Researcher: Which surface of the target does the binder cover?

Modeller: Mostly loops, which present tyrosines, glycines, a histidine and charged side chains, along with neighbouring helices and a strand. The target is a tetrapyrrole methylase domain-containing protein from Euryarchaeota. Every structure and binding outcome here is computed rather than measured.

Researcher: The target sequence is: MIIVGVGAGTGMLTEEGIAKIRAAKLIYGSDRAIELAKPYAAVDAELIEITDYKALRTLPDDAVVLSTGDPLMAGLGYLPGEVIPGISSMQVAFARLKASWTNVAVVNAHGKDHASAISRAVADAAAGHSVFVIADPDFSVAELAKALTAVSADMRIAVCEDLGYSYERVAEGTVVQPPDVRSRLFCVVVGY

The starting design, a 63-residue minibinder, is: GPVFTVEDLESADLSGLDDANGEDGFMFLVALADAFGLTDDQMAEVVESEDPRERFEEIVRAR

The predicted pose of the binder on its target:
């Protein structure tokens, strides 16, 4: 199989990824990944929503598997086969903030263990990194901000929502006055 | 962030592996794999297990 990064939002595929999608007869992805890839798929290609993430390695050997953003940024890049990069939400977030990401630490805060993710973000920020947090809809920016005041009360924090879509929102604040969250699809950047 | 050790396993909230299905449970497992530094083969083994929580704990404790 070939794992293709489709980017964080509209128009964020690479030419390499588009070429793989155009050549594919069988394409698997989430609903959102399929919508991003659909304009480039062959007219006779099958586009199939993934409903069983436990069975991904049983997919046909000639399948293209779509991953939102980049496959190695909390995506499907663990699957066997060639990985084609996509424009990650981290790249987009840092571009919107016009901030260097060469000193970034990445924290994946998906799931129920938000306290561990916040603890890691605090440790990385205290070590002098900017931190990119991959969030889920239940992740509390307010709790993250509260914990980060122990590092610096002046630390900047940004909520980056729906990156790459026409309705994207980037809101900046500080850890003592953090931005609100209005979308279920967001990431957080701190210490930039 | 730093790669978590077996000591961190004892304090982690792994309940998301018990109740999660489809994409949400998968994304939580990806977050844990990142935190504990699982290889692609280890990640696949946990994903495909009948008891992902048990298999995850076995892998981490064997390191």
């Amino acid at each position: 199989m070939i794992i293709v990064g489709v980017g964080a939002g509209t128009g964020m595929l690479t030419e390499e990824g588009i070429a793989k999608i155009r050549a594919a007869k069988l394409i698997y992805g989430s609903d959102r990944a399929i919508e991003l890839a659909k304009p480039y798929a062959a007219v006779d290609a099958e586009l199939i929503e993934i409903t069983d993430y436990k069975a991904l390695r049983t997919l046909p050997d000639d399948a293209v598997v779509l991953s939102t953003g980049d496959p190695l940024m909390a995506g499907l890049g663990y699957l066997p086969g060639e990985v084609i990069p996509g424009i990650s939400s981290m790249q987009v977030a840092f571009a919107r903030l016009k901030a260097s990401w060469t000193n970034v630490a990445v924290v994946n805060a998906h799931g129920k263990d938000h306290a561990s993710a916040i603890s890691r973000a605090v440790a990385d920020a205290a070590a002098g990194h900017s931190v990119f947090v991959i969030a889920d809809p239940d992740f509390s920016v307010a709790e993250l901000a509260k914990a980060l005041t122990a590092v610096s009360a002046d630390m900047r924090i940004a909520v980056c929502e729906d990156l790459g879509y026409s309705y994207e929102r980037v809101a900046e604040g500080t850890v003592v006055q953090p931005p609100d969250v209005r979308s279920r699809l967001f990431c957080v950047v701190v210490g930039y | 962030g730093p790669v978590f050790t077996v000591e961190d396993l004892e304090s982690a909230d792994l309940s998301g592996l018990d109740d999660a299905n489809g994409e949400d449970g998968f994304m939580f497992l990806v977050a844990l794999a990142d935190a504990f530094g699982l290889t692609d083969d280890q990640m696949a083994e946990v994903v495909e297990s009948e008891d992902p929580r048990e298999r995850f704990e076995e892998i981490v404790r064997a390191r």

Each mutation is in the binder, and each mutant is compared with the incumbent, the best design so far. Binder N21 sits in a loop with no consistent target contact. True or false: N21S changes predicted binding very little.

Modeller: False; it improves, and N21S is kept. S21 rests against target K54 and makes a backbone-to-backbone hydrogen bond with target Y53, while binder V47 gains a backbone hydrogen bond to K54. The smaller side chain may let the two main chains approach.

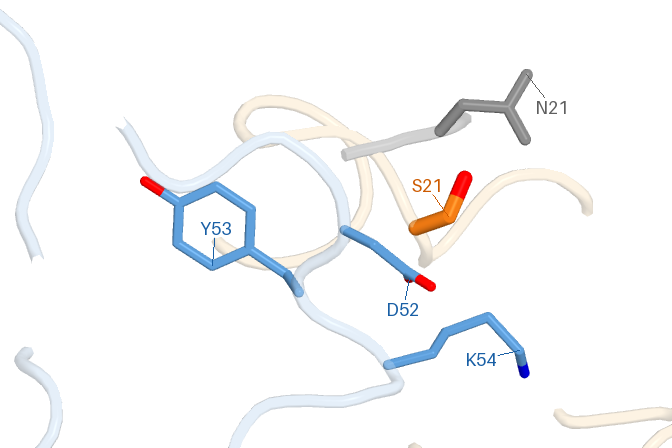
N21S near target D52, Y53 and K54, with the old binder overlaid on the new pose, the old side chain gray, the new one orange and target residues blue. Only one of the repeated predictions is pictured each time, with dashes for its possible hydrogen bonds; the description keeps to bonds found in a majority of the models.

Researcher: M43, in the binder's fourth helix, leans on target Y78. What does M43V do to binding?

Modeller: Nothing notable in the prediction, so the incumbent stays. Valine still reaches Y78, suggesting that a shorter hydrophobic side chain suffices.

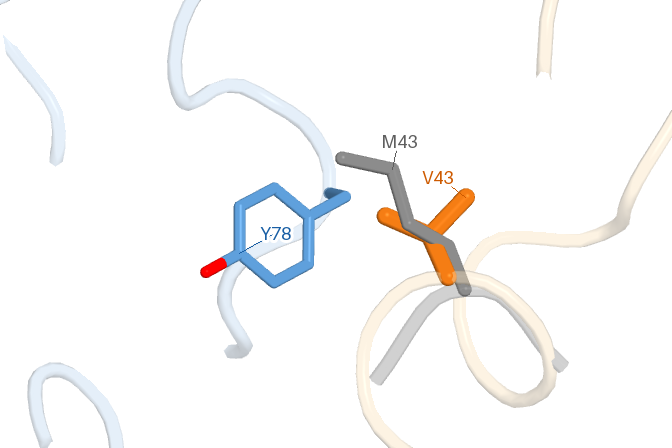
M43V beside target Y78.

Researcher: In the binder's loops, A12 grazes target D113, and G22 grazes target Y53. Would A12I/G22Q be a stronger or a weaker candidate?

Modeller: Stronger, the predictions suggest, and both mutations carry forward. I12 settles against D113, which binder F28 stops touching, while Q22 only brushes target T51 and Y53. Isoleucine's extra surface may help, but neither mutation is tested alone.

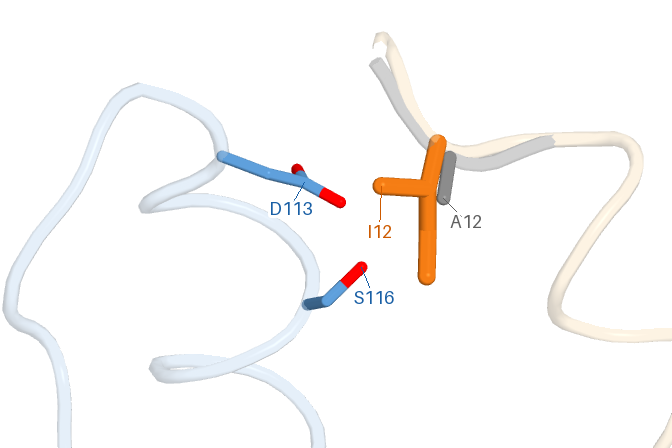
A12I with target D113 and S116.

Researcher: A31, in the binder's third helix, lies against target N108. True or false: A31N makes little difference to modelled binding.

Modeller: False; it deteriorates sharply, and the mutant is dropped. N31 hydrogen-bonds to target N108 and H110, but binder M27 loses its contact with H110. The new bonds may not repay the cost of stripping water from an amide in a snug site.

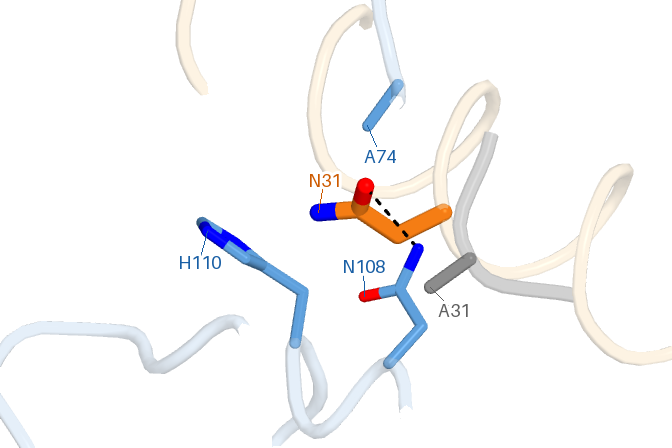
A31N among target A74, N108 and H110.

Researcher: In the fourth helix, binder D40 contacts target Y78, and A44 contacts both target R57 and Y78. What does D40F/A44L do?

Modeller: It greatly weakens predicted binding and is rejected. The mutant has no reliable docked arrangement, so there are no new contacts to interpret. Two larger side chains might crowd the surface around Y78.

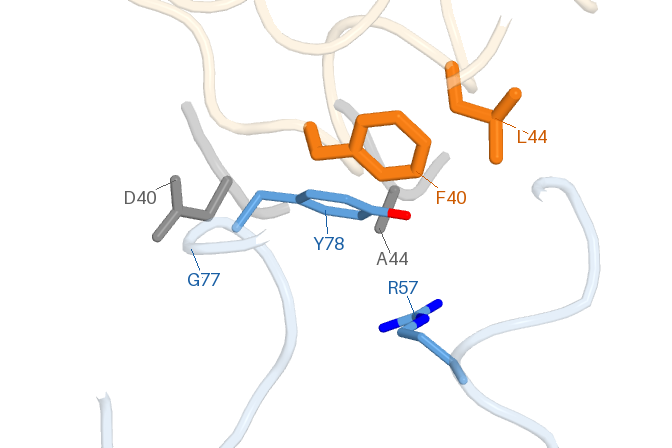
D40F/A44L near target R57, G77 and Y78, with the mutant overlaid on the earlier design's pose.

Researcher: G16, in the binder's second helix, just reaches target K112. Would G16E be a stronger or a weaker candidate?

Modeller: Stronger, by prediction, and it becomes the incumbent. E16 lies along target G111 and K112 and hydrogen-bonds to the K112 backbone. Binder A35 gains contact with target R120, while I12 leaves target D113. The carboxylate probably helps hold this loop, and its charge suits the nearby lysine.

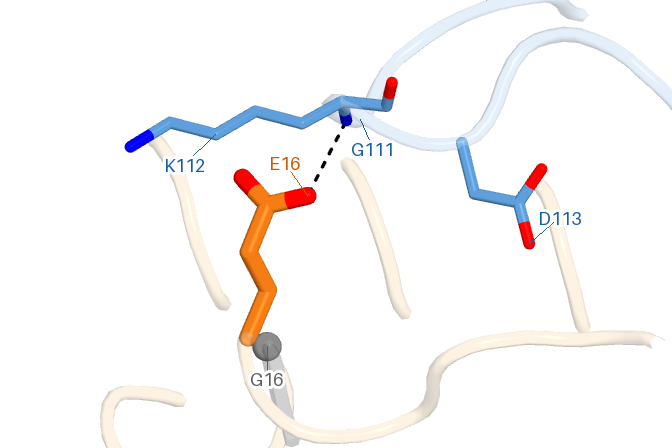
G16E with target G111, K112 and D113.

Researcher: V47, in the fourth helix, lightly touches target Y53, K54 and Y78. Binder I59, in the fifth, has no lasting target contact. True or false: V47L/I59V leaves predicted binding much as it is.

Modeller: True, so neither is adopted here. L47 makes fuller contact with those same target residues, and V59 stays off the interface. The contacts don't explain why closer packing brings no gain.

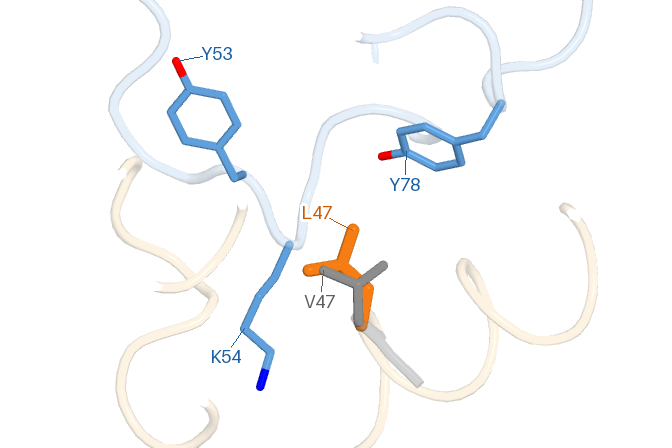
V47L with target Y53, K54 and Y78.

Researcher: The binder's loop residue A20 skims target Y53. What does A20S do?

Modeller: It weakens modelled binding, so alanine stays. S20 skims Y53 in the same way, leaving no clear explanation in the contacts.

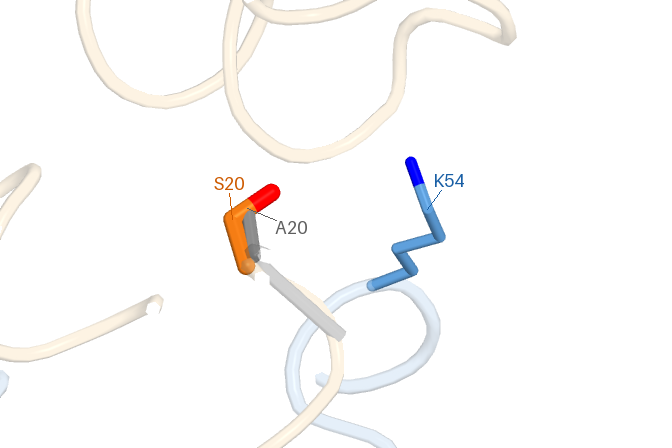
A20S near target K54.

Researcher: Binder E16 holds target G111 and K112, and F28, in the third helix, also meets G111. Would E16D/F28T be stronger or weaker?

Modeller: Neither; it is predicted to be equivalent, and the incumbent stands. D16 keeps the hydrogen bond to the K112 backbone and adds a salt bridge to that lysine, while T28 still meets G111. Binder S15 and D24 gain hydrogen bonds to the same target loop, but I12 and A35 lose contacts with the adjoining helix. Gains and losses may cancel.

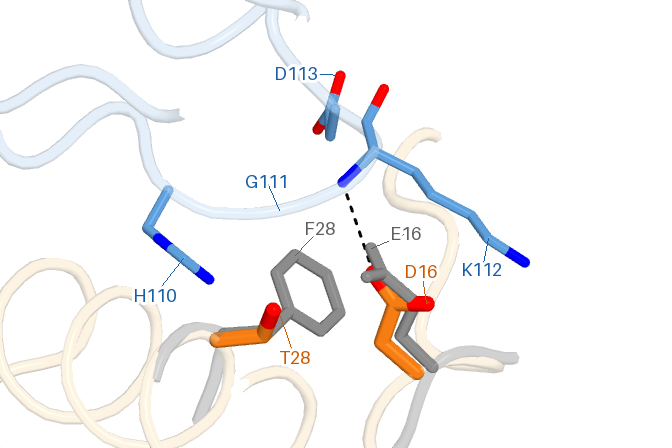
E16D/F28T with target H110, G111, K112 and D113.

Researcher: In the third helix, binder V30 sits against target A74, and A31 against target N108 and H110. True or false: V30I/A31T has little effect on computed binding.

Modeller: False; it falls steeply, and both are discarded. I30 extends to target G75, and T31 hydrogen-bonds to N108 and the H110 backbone. As with A31N, a polar group at 31 accompanies a large loss despite new bonds. Its burial may be costly, though V30I could share the blame.

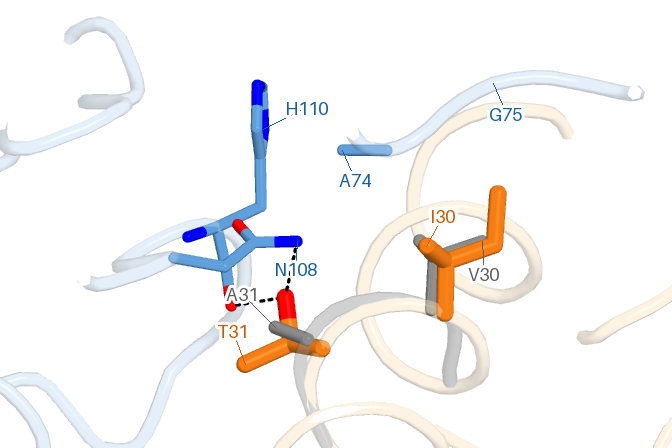
V30I/A31T with target A74, G75, N108 and H110.

Researcher: F4, in the binder's opening loop, rests on target S116 and R120, while V47 still only brushes target Y53, K54 and Y78. What does F4L/V47L do?

Modeller: It strengthens predicted binding, and both are retained. L47 fits against those residues and makes a backbone hydrogen bond to K54. L4 only grazes its partners, and binder I12 and A35 loosen from S116 and R120. Since V47L brings no gain alongside I59V, F4L may matter, perhaps by letting the binder settle differently, but no mutant isolates it.

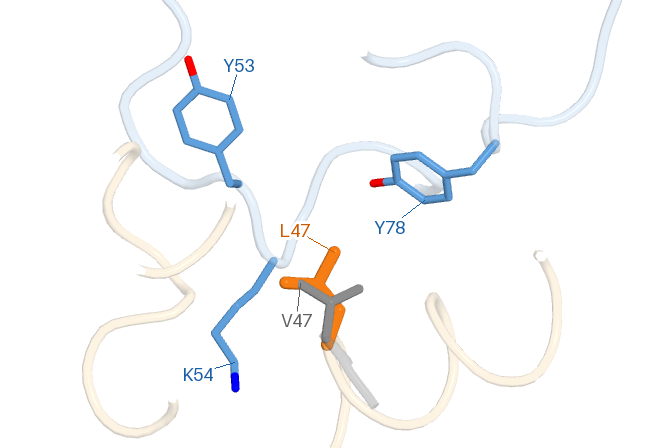
V47L against target Y53, K54 and Y78.

Researcher: Binder A31 remains against target N108 and H110. Would A31M be a stronger or a weaker candidate?

Modeller: Neither, as modelled, so alanine is kept. M31 touches the same residues, and binder D34 gains packing against N108. A long, flexible, nonpolar side chain fits, so the trouble with asparagine and threonine seems more about polarity or shape than size.

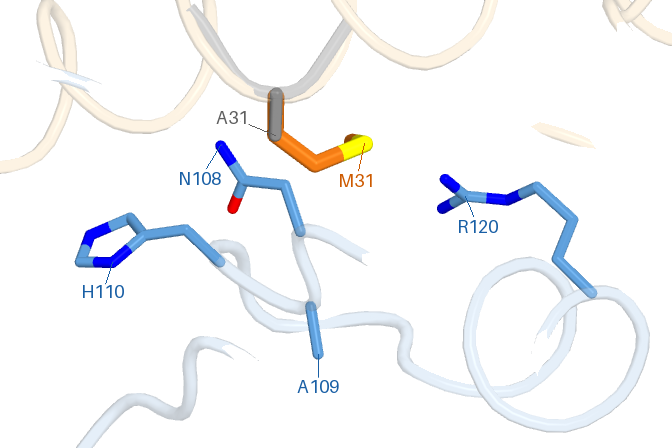
A31M with target N108, A109, H110 and R120.

Researcher: In the third helix, binder F26 nestles among target Y53, L76 and Y78, and M27 contacts target H110. True or false: F26I/M27E hardly alters predicted binding.

Modeller: False; it drops a long way, and the mutant is set aside. I26 misses L76, binder L47 loses Y53 and K54, and binder S49 loses its backbone hydrogen bond to K54. E27 still touches H110. The ring may organize this whole patch, although the new charge at 27 could also hurt.

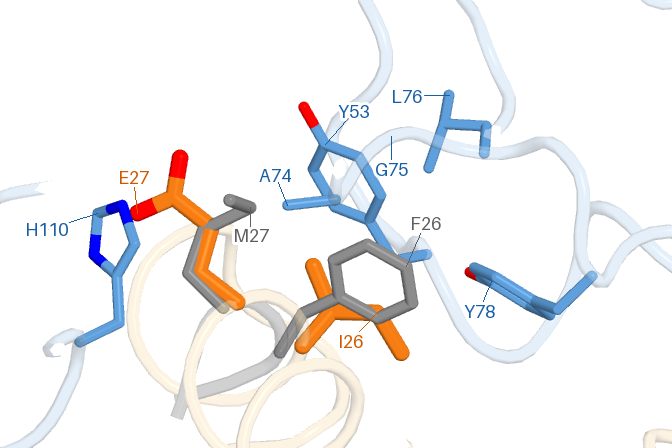
F26I/M27E with target Y53, A74, G75, L76, Y78 and H110.

Researcher: Binder A20 is in glancing contact with target Y53 and K54, and F28 covers target G111. What does A20Q/F28S do?

Modeller: It severely weakens predicted binding, leaving no dependable pose, and is not kept. Either mutation could be responsible: position 20 is already sensitive to serine, and serine at 28 offers less surface than phenylalanine or threonine.

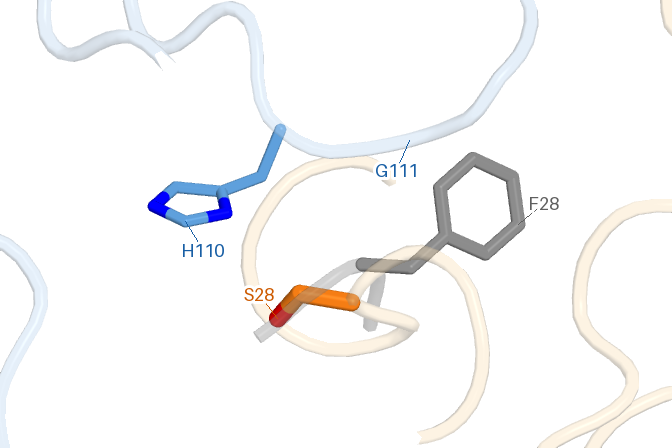
F28S near target H110 and G111, with the mutant overlaid on the earlier design's pose.

Researcher: Binder E16 contacts target G111 and bonds to the K112 backbone, while A35, in the third helix, skims target R120. Would E16L/A35S be stronger or weaker?

Modeller: Weaker, according to the prediction, so the incumbent holds. S35 gains a hydrogen bond to R120, but L16 loses the bond to K112 and scarcely reaches that loop. This fits a preference for a carboxylate at 16, though A35S may contribute.

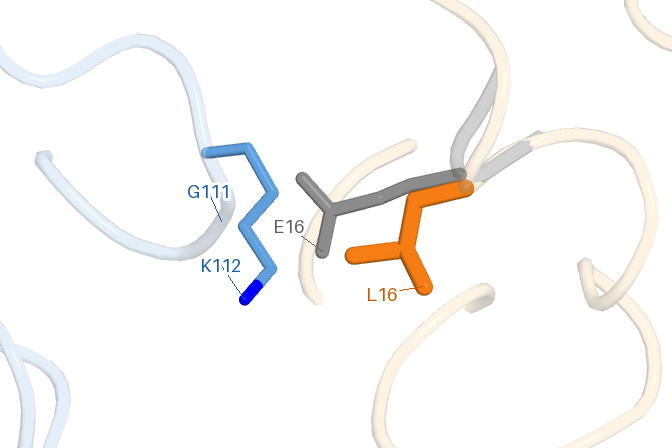
E16L with target G111 and K112.

Researcher: Binder D40 borders target Y78. True or false: D40Y changes modelled binding very little.

Modeller: True, and aspartate stays. Y40 keeps Y78 and also reaches target L72. With room for a ring here, A44L becomes the likelier culprit in D40F/A44L, though tyrosine is an imperfect stand-in for phenylalanine.

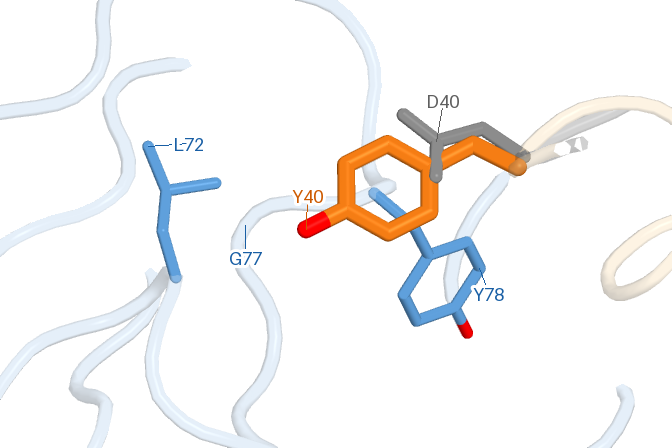
D40Y with target L72, G77 and Y78.

Researcher: Binder Q22 brushes target T51 and Y53, and F26 lies against target Y53, L76 and Y78. What does Q22L/F26A do?

Modeller: It weakens predicted binding and is not adopted. L22 just brushes Y53, and A26 keeps only Y53. Binder V30 gains contact with Y78, but L47 again comes away from Y53 and K54. That repetition suggests F26 supports its neighbours, although both of its replacements come with another mutation.

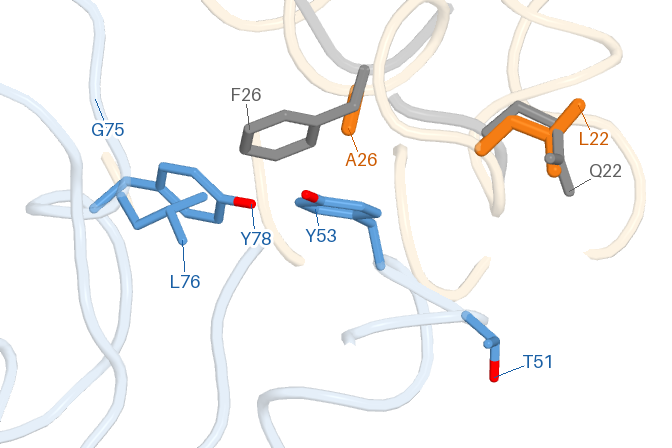
Q22L/F26A with target T51, Y53, G75, L76 and Y78.

Researcher: Which design is best overall?

Modeller: The one carrying F4L/A12I/G16E/N21S/G22Q/V47L. It has a confidently modelled interface and is predicted to bind far better than the start. Its sequence is: GPVLTVEDLESIDLSELDDASQEDGFMFLVALADAFGLTDDQMAEVLESEDPRERFEEIVRAR

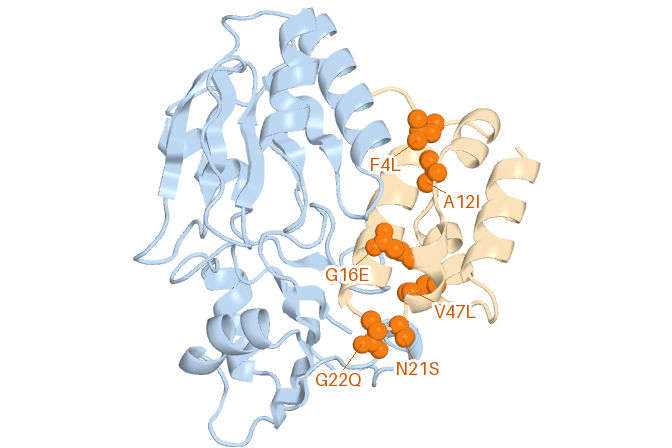
The final complex, with the target pale blue, the binder pale orange and side chains that differ from the start as orange spheres.

Researcher: So what does this target want from a binder?

Modeller: The predictions favor hydrophobic cover over target Y53, L76 and Y78, apparently centred on an aromatic ring at binder 26, with nonpolar support at 43, 44 and 47. Beside that patch, they favor serine at binder 21, whose backbone pairs with target Y53. Binder S49 bonds to target K54, and E48 forms a salt bridge with target R57.

Around target N108 to K112, they favor a carboxylate at binder 16 and a nonpolar residue at 31, either alanine or methionine. Binder M27 and F28 cover this stretch, and D34 hydrogen-bonds to N108. Positions 40 and 43 allow some variation.

The predictions argue against polar side chains at binder 31, even ones that add hydrogen bonds, and against replacing A20. Less certainly, since the evidence comes from paired mutations, they argue against bulk at 44, charge at 27, serine at 28 and losing the ring at 26.